# A nanobody on the helices of a flatworm glutaredoxin domain

The surface this nanobody covered was mostly helical, a patch of tyrosines and aliphatic side chains with an arginine at one edge and acidic residues at another. It belonged to a glutaredoxin domain-containing protein from Macrostomum lignano.

Target sequence: MSLRIFVSSTSGSMKIKEQQAYIKRILDGLGLAYEEIDISDPKNAEAKAEMQEAAKTHSKSVVPPHLLRDNNYIGDGQDFYDAVEDDNIEVFLQVPGAKEKKIEPLEKGGSDENDTEKVPQD

Starting nanobody: QVQLVESGGGLVQAGDSLRLSCAASGRFVDLLDMGWFRQAPGKERERVASINDDGSSTDYADSVKGRFTISRDNAKRTLYLQMNTLKPEDTAVYYCAAWGPFMKDYWGQGTQVTVSS

Structure prediction before any mutation:
């Protein structure tokens, strides 16, 4: 039931560092608990190997970032971004109780209670 | 699902001021960098100004420094461009844009600004 994000603090790519920060900001904004695993830290060698094997099994590069829940591979940074764009991030992250809503518009009833996307026709 | 809608364009005379607005929607749009771009007839689209997600860092094209000011209000999900001392050379379609650290950019439909001499 634990969400883990795998990152590299020593990455030479500014793009990768920015992607890692973006993902963490979204996870924080969702109020989700997660564990950050820095694969450049020797203490994380077993977790790094787990992540690399999972990424390879799913035909992905081993380059961070990657997300796992327990021992299930969720996806890489691009998969995360695609889920955000599709308004499907809770399902993608396998949040307990999350329900798929890709076919219908986002709906949150009530116009004056933070439910602005499901407003009756203007 | 980021959508951007510009407003505030129009026809003005040289020396006038104009303020453009961009209404942004999307669940995490406040985490994106944003900016204004413009495209004059027969020219390539060019960056006018950019602002990072929390508004602490801005950058301007040399041609607009000192005349244009970019700002954002994340509570209202709105990006602004205050355009002072307008010149005929500022005539263009102005586009609102948003981007993050991934390959996808988001663009509005554009608003026409025409500056007559």
């Amino acid at each position: 039931m634990s969400l883990r994000i795998f990152v590299s603090s020593t990455s030479g790519s500014m793009k990768i560092k920015e992607q890692q920060a973006y993902i963490k900001r979204i996870l924080d904004g969702l109020g989700l608990a997660y564990e950050e695993i820095d694969i450049s830290d020797p203490k994380n060698a077993e977790a790094k190997a787990e992540m690399q094997e999972a990424a390879k099994t799913h035909s992905k590069s081993v380059v961070p970032p990657h997300l796992l829940r327990d021992n299930n591979y969720i996806g890489d940074g691009q998969d995360f971004y695609d889920a955000v764009e599709d308004d499907n991030i809770e399902v993608f992250l396998q949040v307990p109780g999350a329900k798929e809503k890709k076919i219908e518009p986002l709906e949150k009833g009530g116009s004056d209670e933070n439910d602005t996307e499901k407003v009756p026709q203007d | 699902q980021v959508q951007l809608v510009e407003s505030g364009g129009g026809l003005v005379q040289a020396g006038d001021s104009l303020r453009l607005s961009c209404a942004a929607s999307g669940r995490f749009v406040d985490l994106l960098d944003m900016g204004w771009f413009r495209q004059a007839p027969g020219k390539e689209r060019e960056r006018v100004a950019s602002i990072n997600d929390d508004g602490s860092s801005t950058d301007y094209a040399d041609s607009v420094k000192g005349r244009f000011t970019i700002s954002r209000d994340n509570a209202k999900r709105t990006l602004y461009l205050q355009m002072n001392t307008l010149k005929p050379e500022d005539t263009a379609v102005y586009y609102c844009a948003a981007w993050g650290p991934f390959m996808k950019d988001y663009w509005g439909q554009g608003t026409q600004v025409t500056v007559s001499s």

Numbering runs sequentially along each chain, without an antibody scheme. The nanobody's CDR1 loop lay across target Y22, I26, L30 and V84, CDR2 met target R25, and CDR3 stretched from target Q19 to Y81 and E85. All structures and binding effects here were computed, and only experiments could confirm them. Each mutant was built on the working design, the best one so far, and compared with it.

## The nonpolar contacts of CDR1 and CDR3

The mutant combining F28L, L32E and Y106K ranked far worse. F28 had rested against target I26, L30 and V84, L32 had grazed target Y22, and Y106 had hydrogen-bonded to target Y81 and E85. The mutant could not be placed reliably, and the blame could not be divided among its mutations.

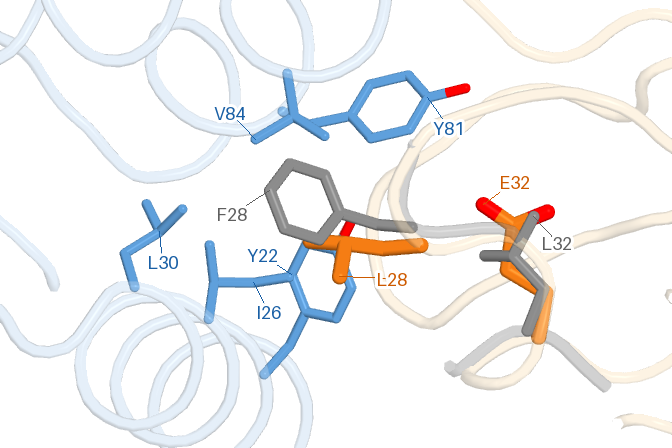
F28L and L32E near target Y22, I26, L30 and V84, with old side chains gray, new ones orange and target residues blue. Dashes in these pictures mark polar contacts in a single prediction; the text follows the consensus of the predictions, so the two can differ.

With F28R, D53G and F102M, predicted affinity fell sharply. These put a charge at a hydrophobic contact, removed D53's salt bridge to target R25, and took away the ring lying among target Q19, Y22, G77, Q78 and Y81. Any of them might explain why no dependable complex emerged.

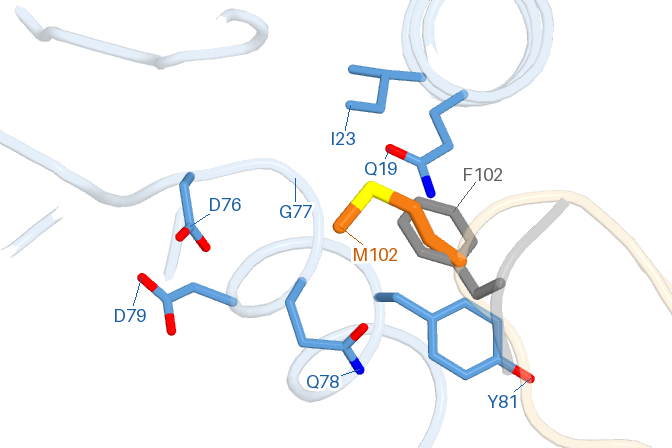
F102M beside target Q19, G77, Q78 and Y81.

P101N alone was predicted to bind far worse. The proline had sat against target E18, Q19 and Y22, its backbone hydrogen-bonding to that glutamine. Asparagine left the binding mode uncertain, perhaps because the proline ring both fitted the helix and held CDR3 in shape.

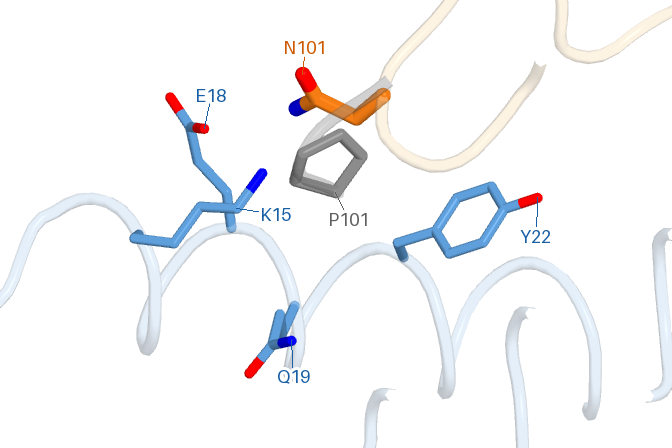
P101N beside target E18, Q19 and Y22.

Pairing P101E with F102Q also ranked far worse. Two neighboring rings that had shared target Q19 and Y22 became flexible, polar side chains. Lost nonpolar contact was a plausible cause, though there was no trustworthy structure to check.

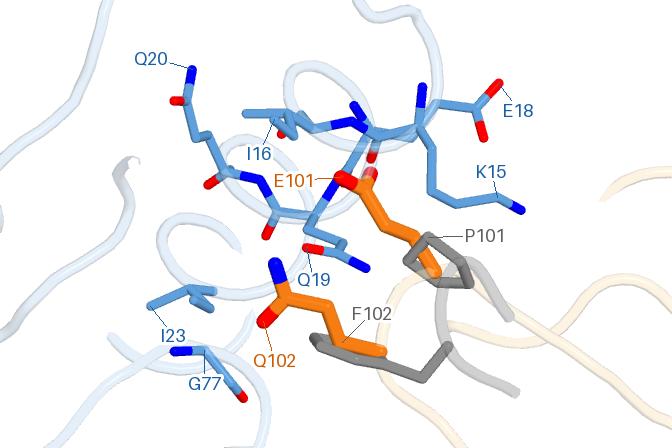
P101E and F102Q near target E18, Q19 and G77.

## Around target R25 and Y22

L31K lowered predicted affinity. Leucine had touched target Y22, R25 and I26, whereas the lysine mutant had no well-defined placement. A positive charge beside the target's arginine may have been unwelcome.

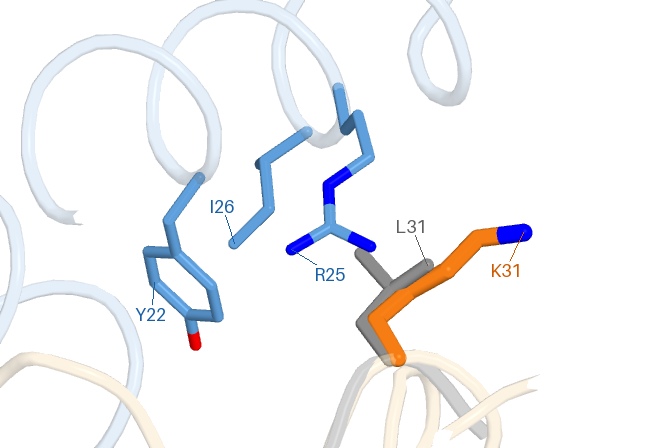
L31K beside target Y22, R25 and I26.

D53W ranked better and entered the working design. Aspartate's salt bridge with target R25 gave way to tryptophan lying against the same residue. Arginine's flat, charged end pairs well with aromatic rings, and such a contact may have been worth more than a salt bridge competing with water.

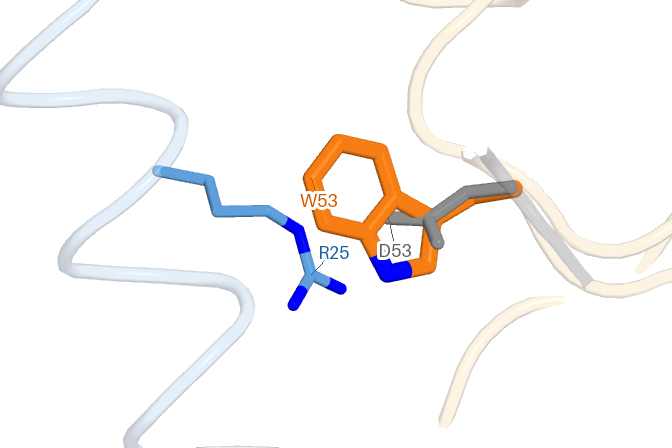
D53W next to target R25.

Together, L32Y, F102W and Y106D were predicted to bind far worse. Two side chains near target Y22 grew, while the tyrosine that had bonded to target Y81 and E85 became an acid. Repulsion from that glutamate was one possible cause, but the modelled complex was too uncertain to say.

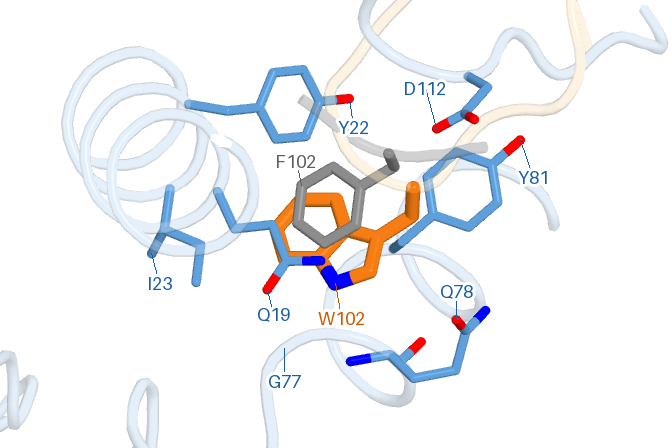
F102W among target Q19, Y22, G77 and Y81.

Combining L31Y with F102W raised predicted affinity, and both were kept. Where leucine had been touching target R25 and I26, Y31 also reached target Y22 and made a backbone hydrogen bond to the arginine. W102 retained the old ring's contacts except target Q78, and as the nanobody shifted, F28 gained target I89. Neither mutation could be credited alone, but tryptophan was evidently acceptable at 102, casting suspicion on its partners in the previous mutant.

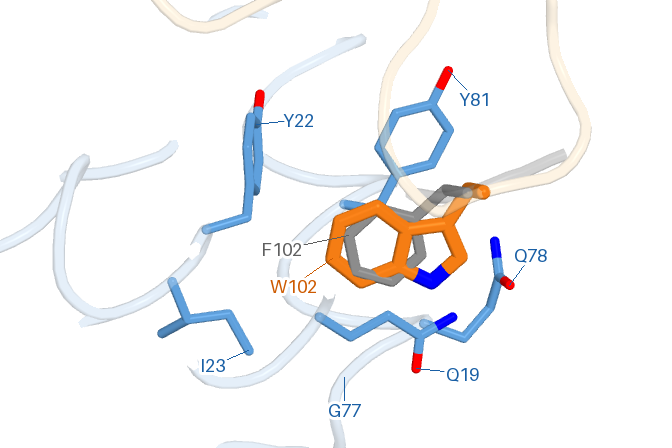
F102W with target Q19, Y22, I23, Q78 and Y81.

## CDR1 and the patch around target L30

The R27I and F28N mutant ranked far worse. R27 had formed salt bridges with target D87 and E90, next to F28's seat on target I26, L30, V84 and I89. The mutations offered a hydrocarbon to the acids and an amide to the hydrophobic patch, a likely double mismatch, and no reliable arrangement was found.

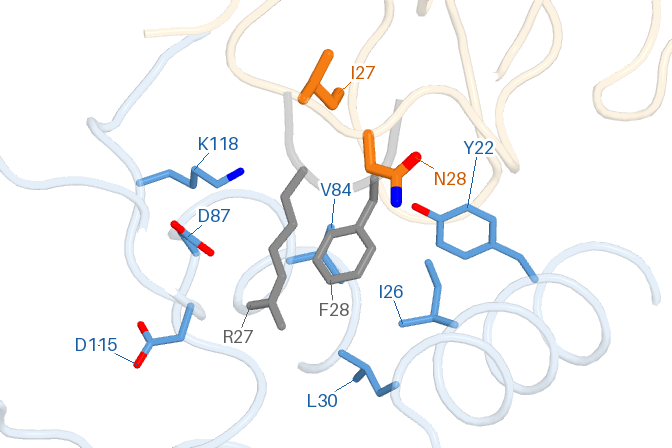
R27I and F28N near target I26, L30, V84 and D87.

F28S, Y31F and P101T brought a steep fall in predicted affinity. The nanobody lost its ring on the hydrophobic patch, a hydroxyl near target R25 and its proline against target Q19. With no credible structure, their effects could not be separated.

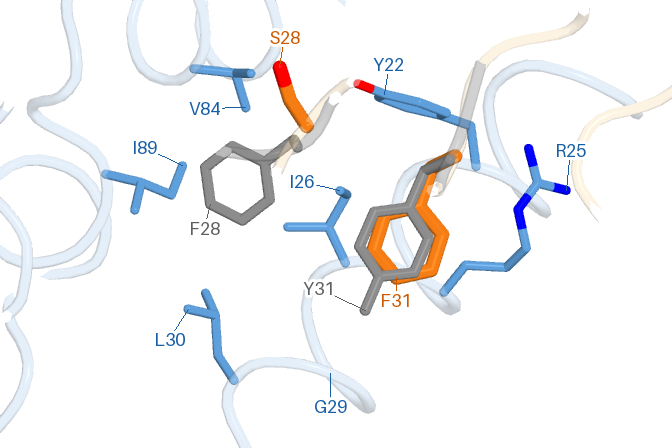
F28S and Y31F near target Y22, R25, I26 and L30.

F28M by itself ranked worse. Methionine held on to target L30 and V84 but missed I26 and I89. The nanobody moved, gaining contacts with target K15, G29 and E85 while P101 lost target E18 and Q19. Being hydrophobic was apparently not enough at 28, where a broad ring may have steadied the whole interface.

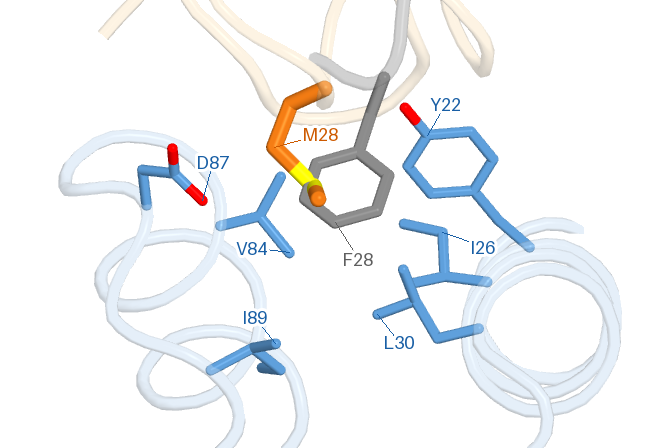
F28M against target I26, L30, V84 and I89.

## The CDR3 turn and its CDR1 neighbors

G100P was predicted to bind worse. Glycine had made no lasting contact, while proline touched target Y81. In the shifted complex, L32 also met target Y22 and W102 met target Q78. These added contacts did not explain the decline.

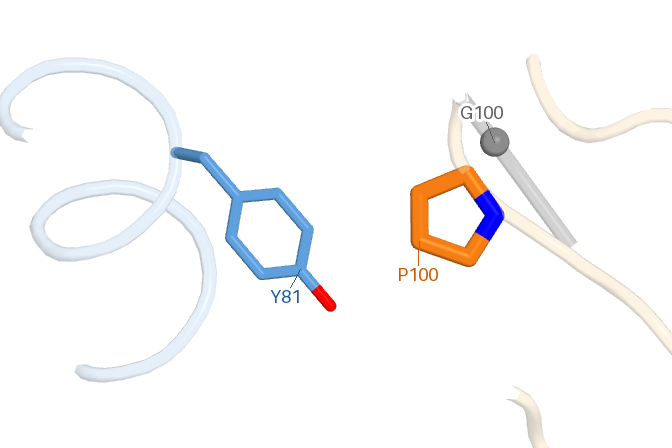
G100P next to target Y81.

With P101I, predicted affinity dropped a long way. Proline's fit against target E18, Q19 and Y22 gave way to no clear binding mode. Since nonpolar isoleucine suffered as polar asparagine had, proline's shape and backbone constraint probably mattered more than its hydrophobicity.

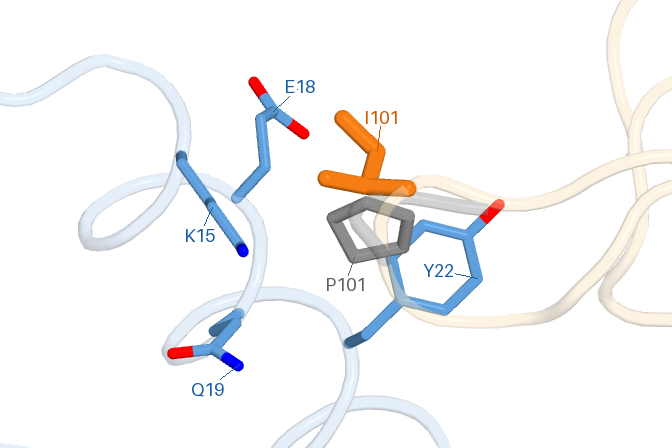
P101I beside target E18, Q19 and Y22.

The mutant carrying R27K, Y31H and P101Y ranked far worse. It kept a positive charge for target D87 and E90 and a ring for target R25, yet could not be positioned with confidence. Given the single mutants at 101, losing that proline may have been sufficient.

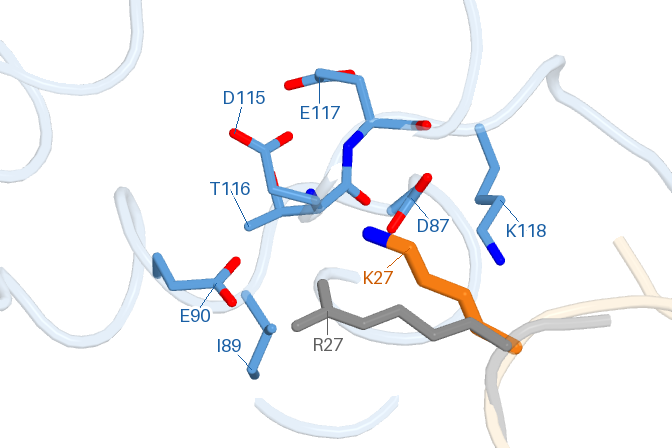
R27K near target D87 and E90.

D30N, G100P and M103P together ranked far better, and all were carried forward. P100 again met target Y81, and the nanobody shifted so that W102 touched target Q78 and K104 leaned on target E85. Positions 30 and 103 had no persistent contacts before or after. Because G100P alone had ranked worse, one or both of its companions made the difference, perhaps by stiffening CDR3 in a suitable shape or by removing a negative charge from a binder facing an acidic protein.

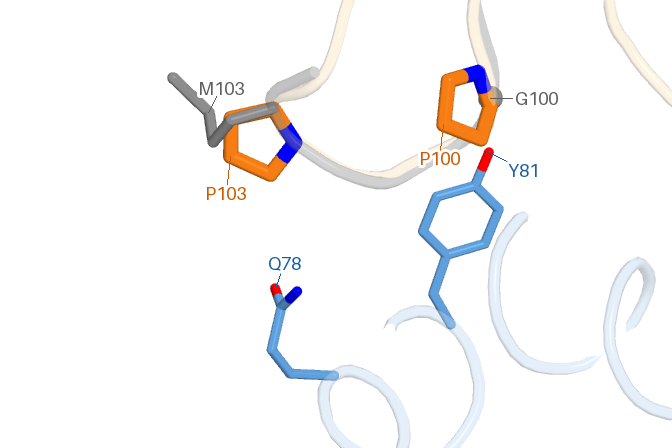
G100P and M103P with target Q78 and Y81.

P101K with D105M was predicted to bind far worse. D105 had no stable partner on the target, whereas P101 still sat against target E18, Q19 and Y22. The mutant's placement was unresolved, and the missing proline was the likelier cause, though it was not isolated here.

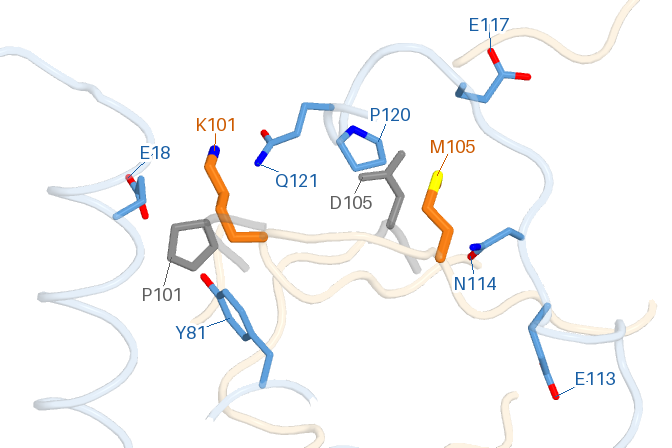
P101K and D105M near target E18, Y81, E117 and P120.

Y31H on its own raised predicted affinity and was adopted. Histidine preserved tyrosine's contacts with target Y22, R25 and I26. It also restored the backbone hydrogen bond to that arginine, which the working design had by then lost, and added another hydrogen bond to it. The smaller polar ring may have allowed better bonding geometry.

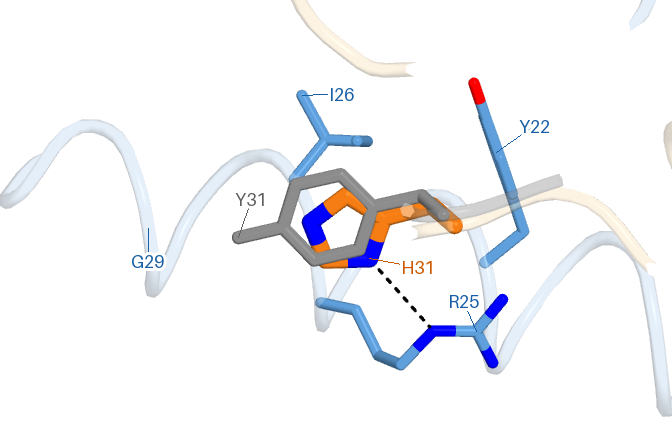
Y31H beside target Y22, R25 and I26.

## The interface as a whole

The best design carried D30N, L31H, D53W, G100P, F102W and M103P. It ranked far better than the start, and its interface was predicted with confidence.

Final nanobody: QVQLVESGGGLVQAGDSLRLSCAASGRFVNHLDMGWFRQAPGKERERVASINWDGSSTDYADSVKGRFTISRDNAKRTLYLQMNTLKPEDTAVYYCAAWPPWPKDYWGQGTQVTVSS

Its modelled footprint included the target's tail, from E117 to P120, held by nanobody F37, R45, W99, D105 and W107. No mutant isolated what those contacts contributed.

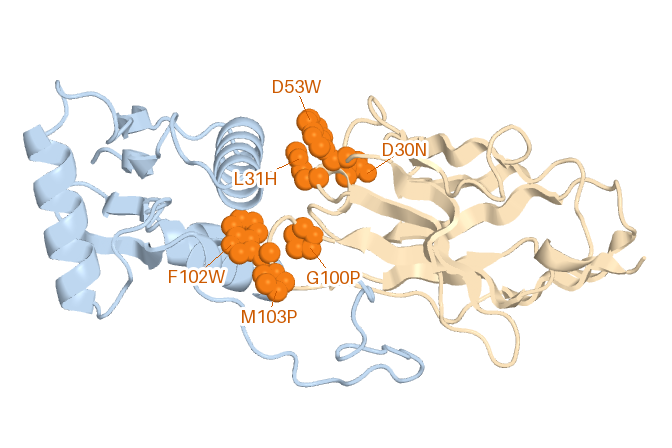
The whole complex, with the target pale blue, the nanobody pale orange and side chains that differ from the start as orange spheres.

Against this target, the predictions favored rings at the main contacts. These were phenylalanine at nanobody position 28 for the patch around target L30, proline at 101 against target Q19 and Y22, and a large aromatic at 102 reaching target Y81. Around target R25 they favored tryptophan at 53 and a hydrogen-bonding histidine at 31. Prolines at 100 and 103 were favored as a package with N30.

The best design also retained R27, K104 and Y106 facing the target's acidic edge, although none was tested alone. The predictions argued against replacing P101, giving up the ring at 28, putting lysine at 31, or adding proline at 100 by itself.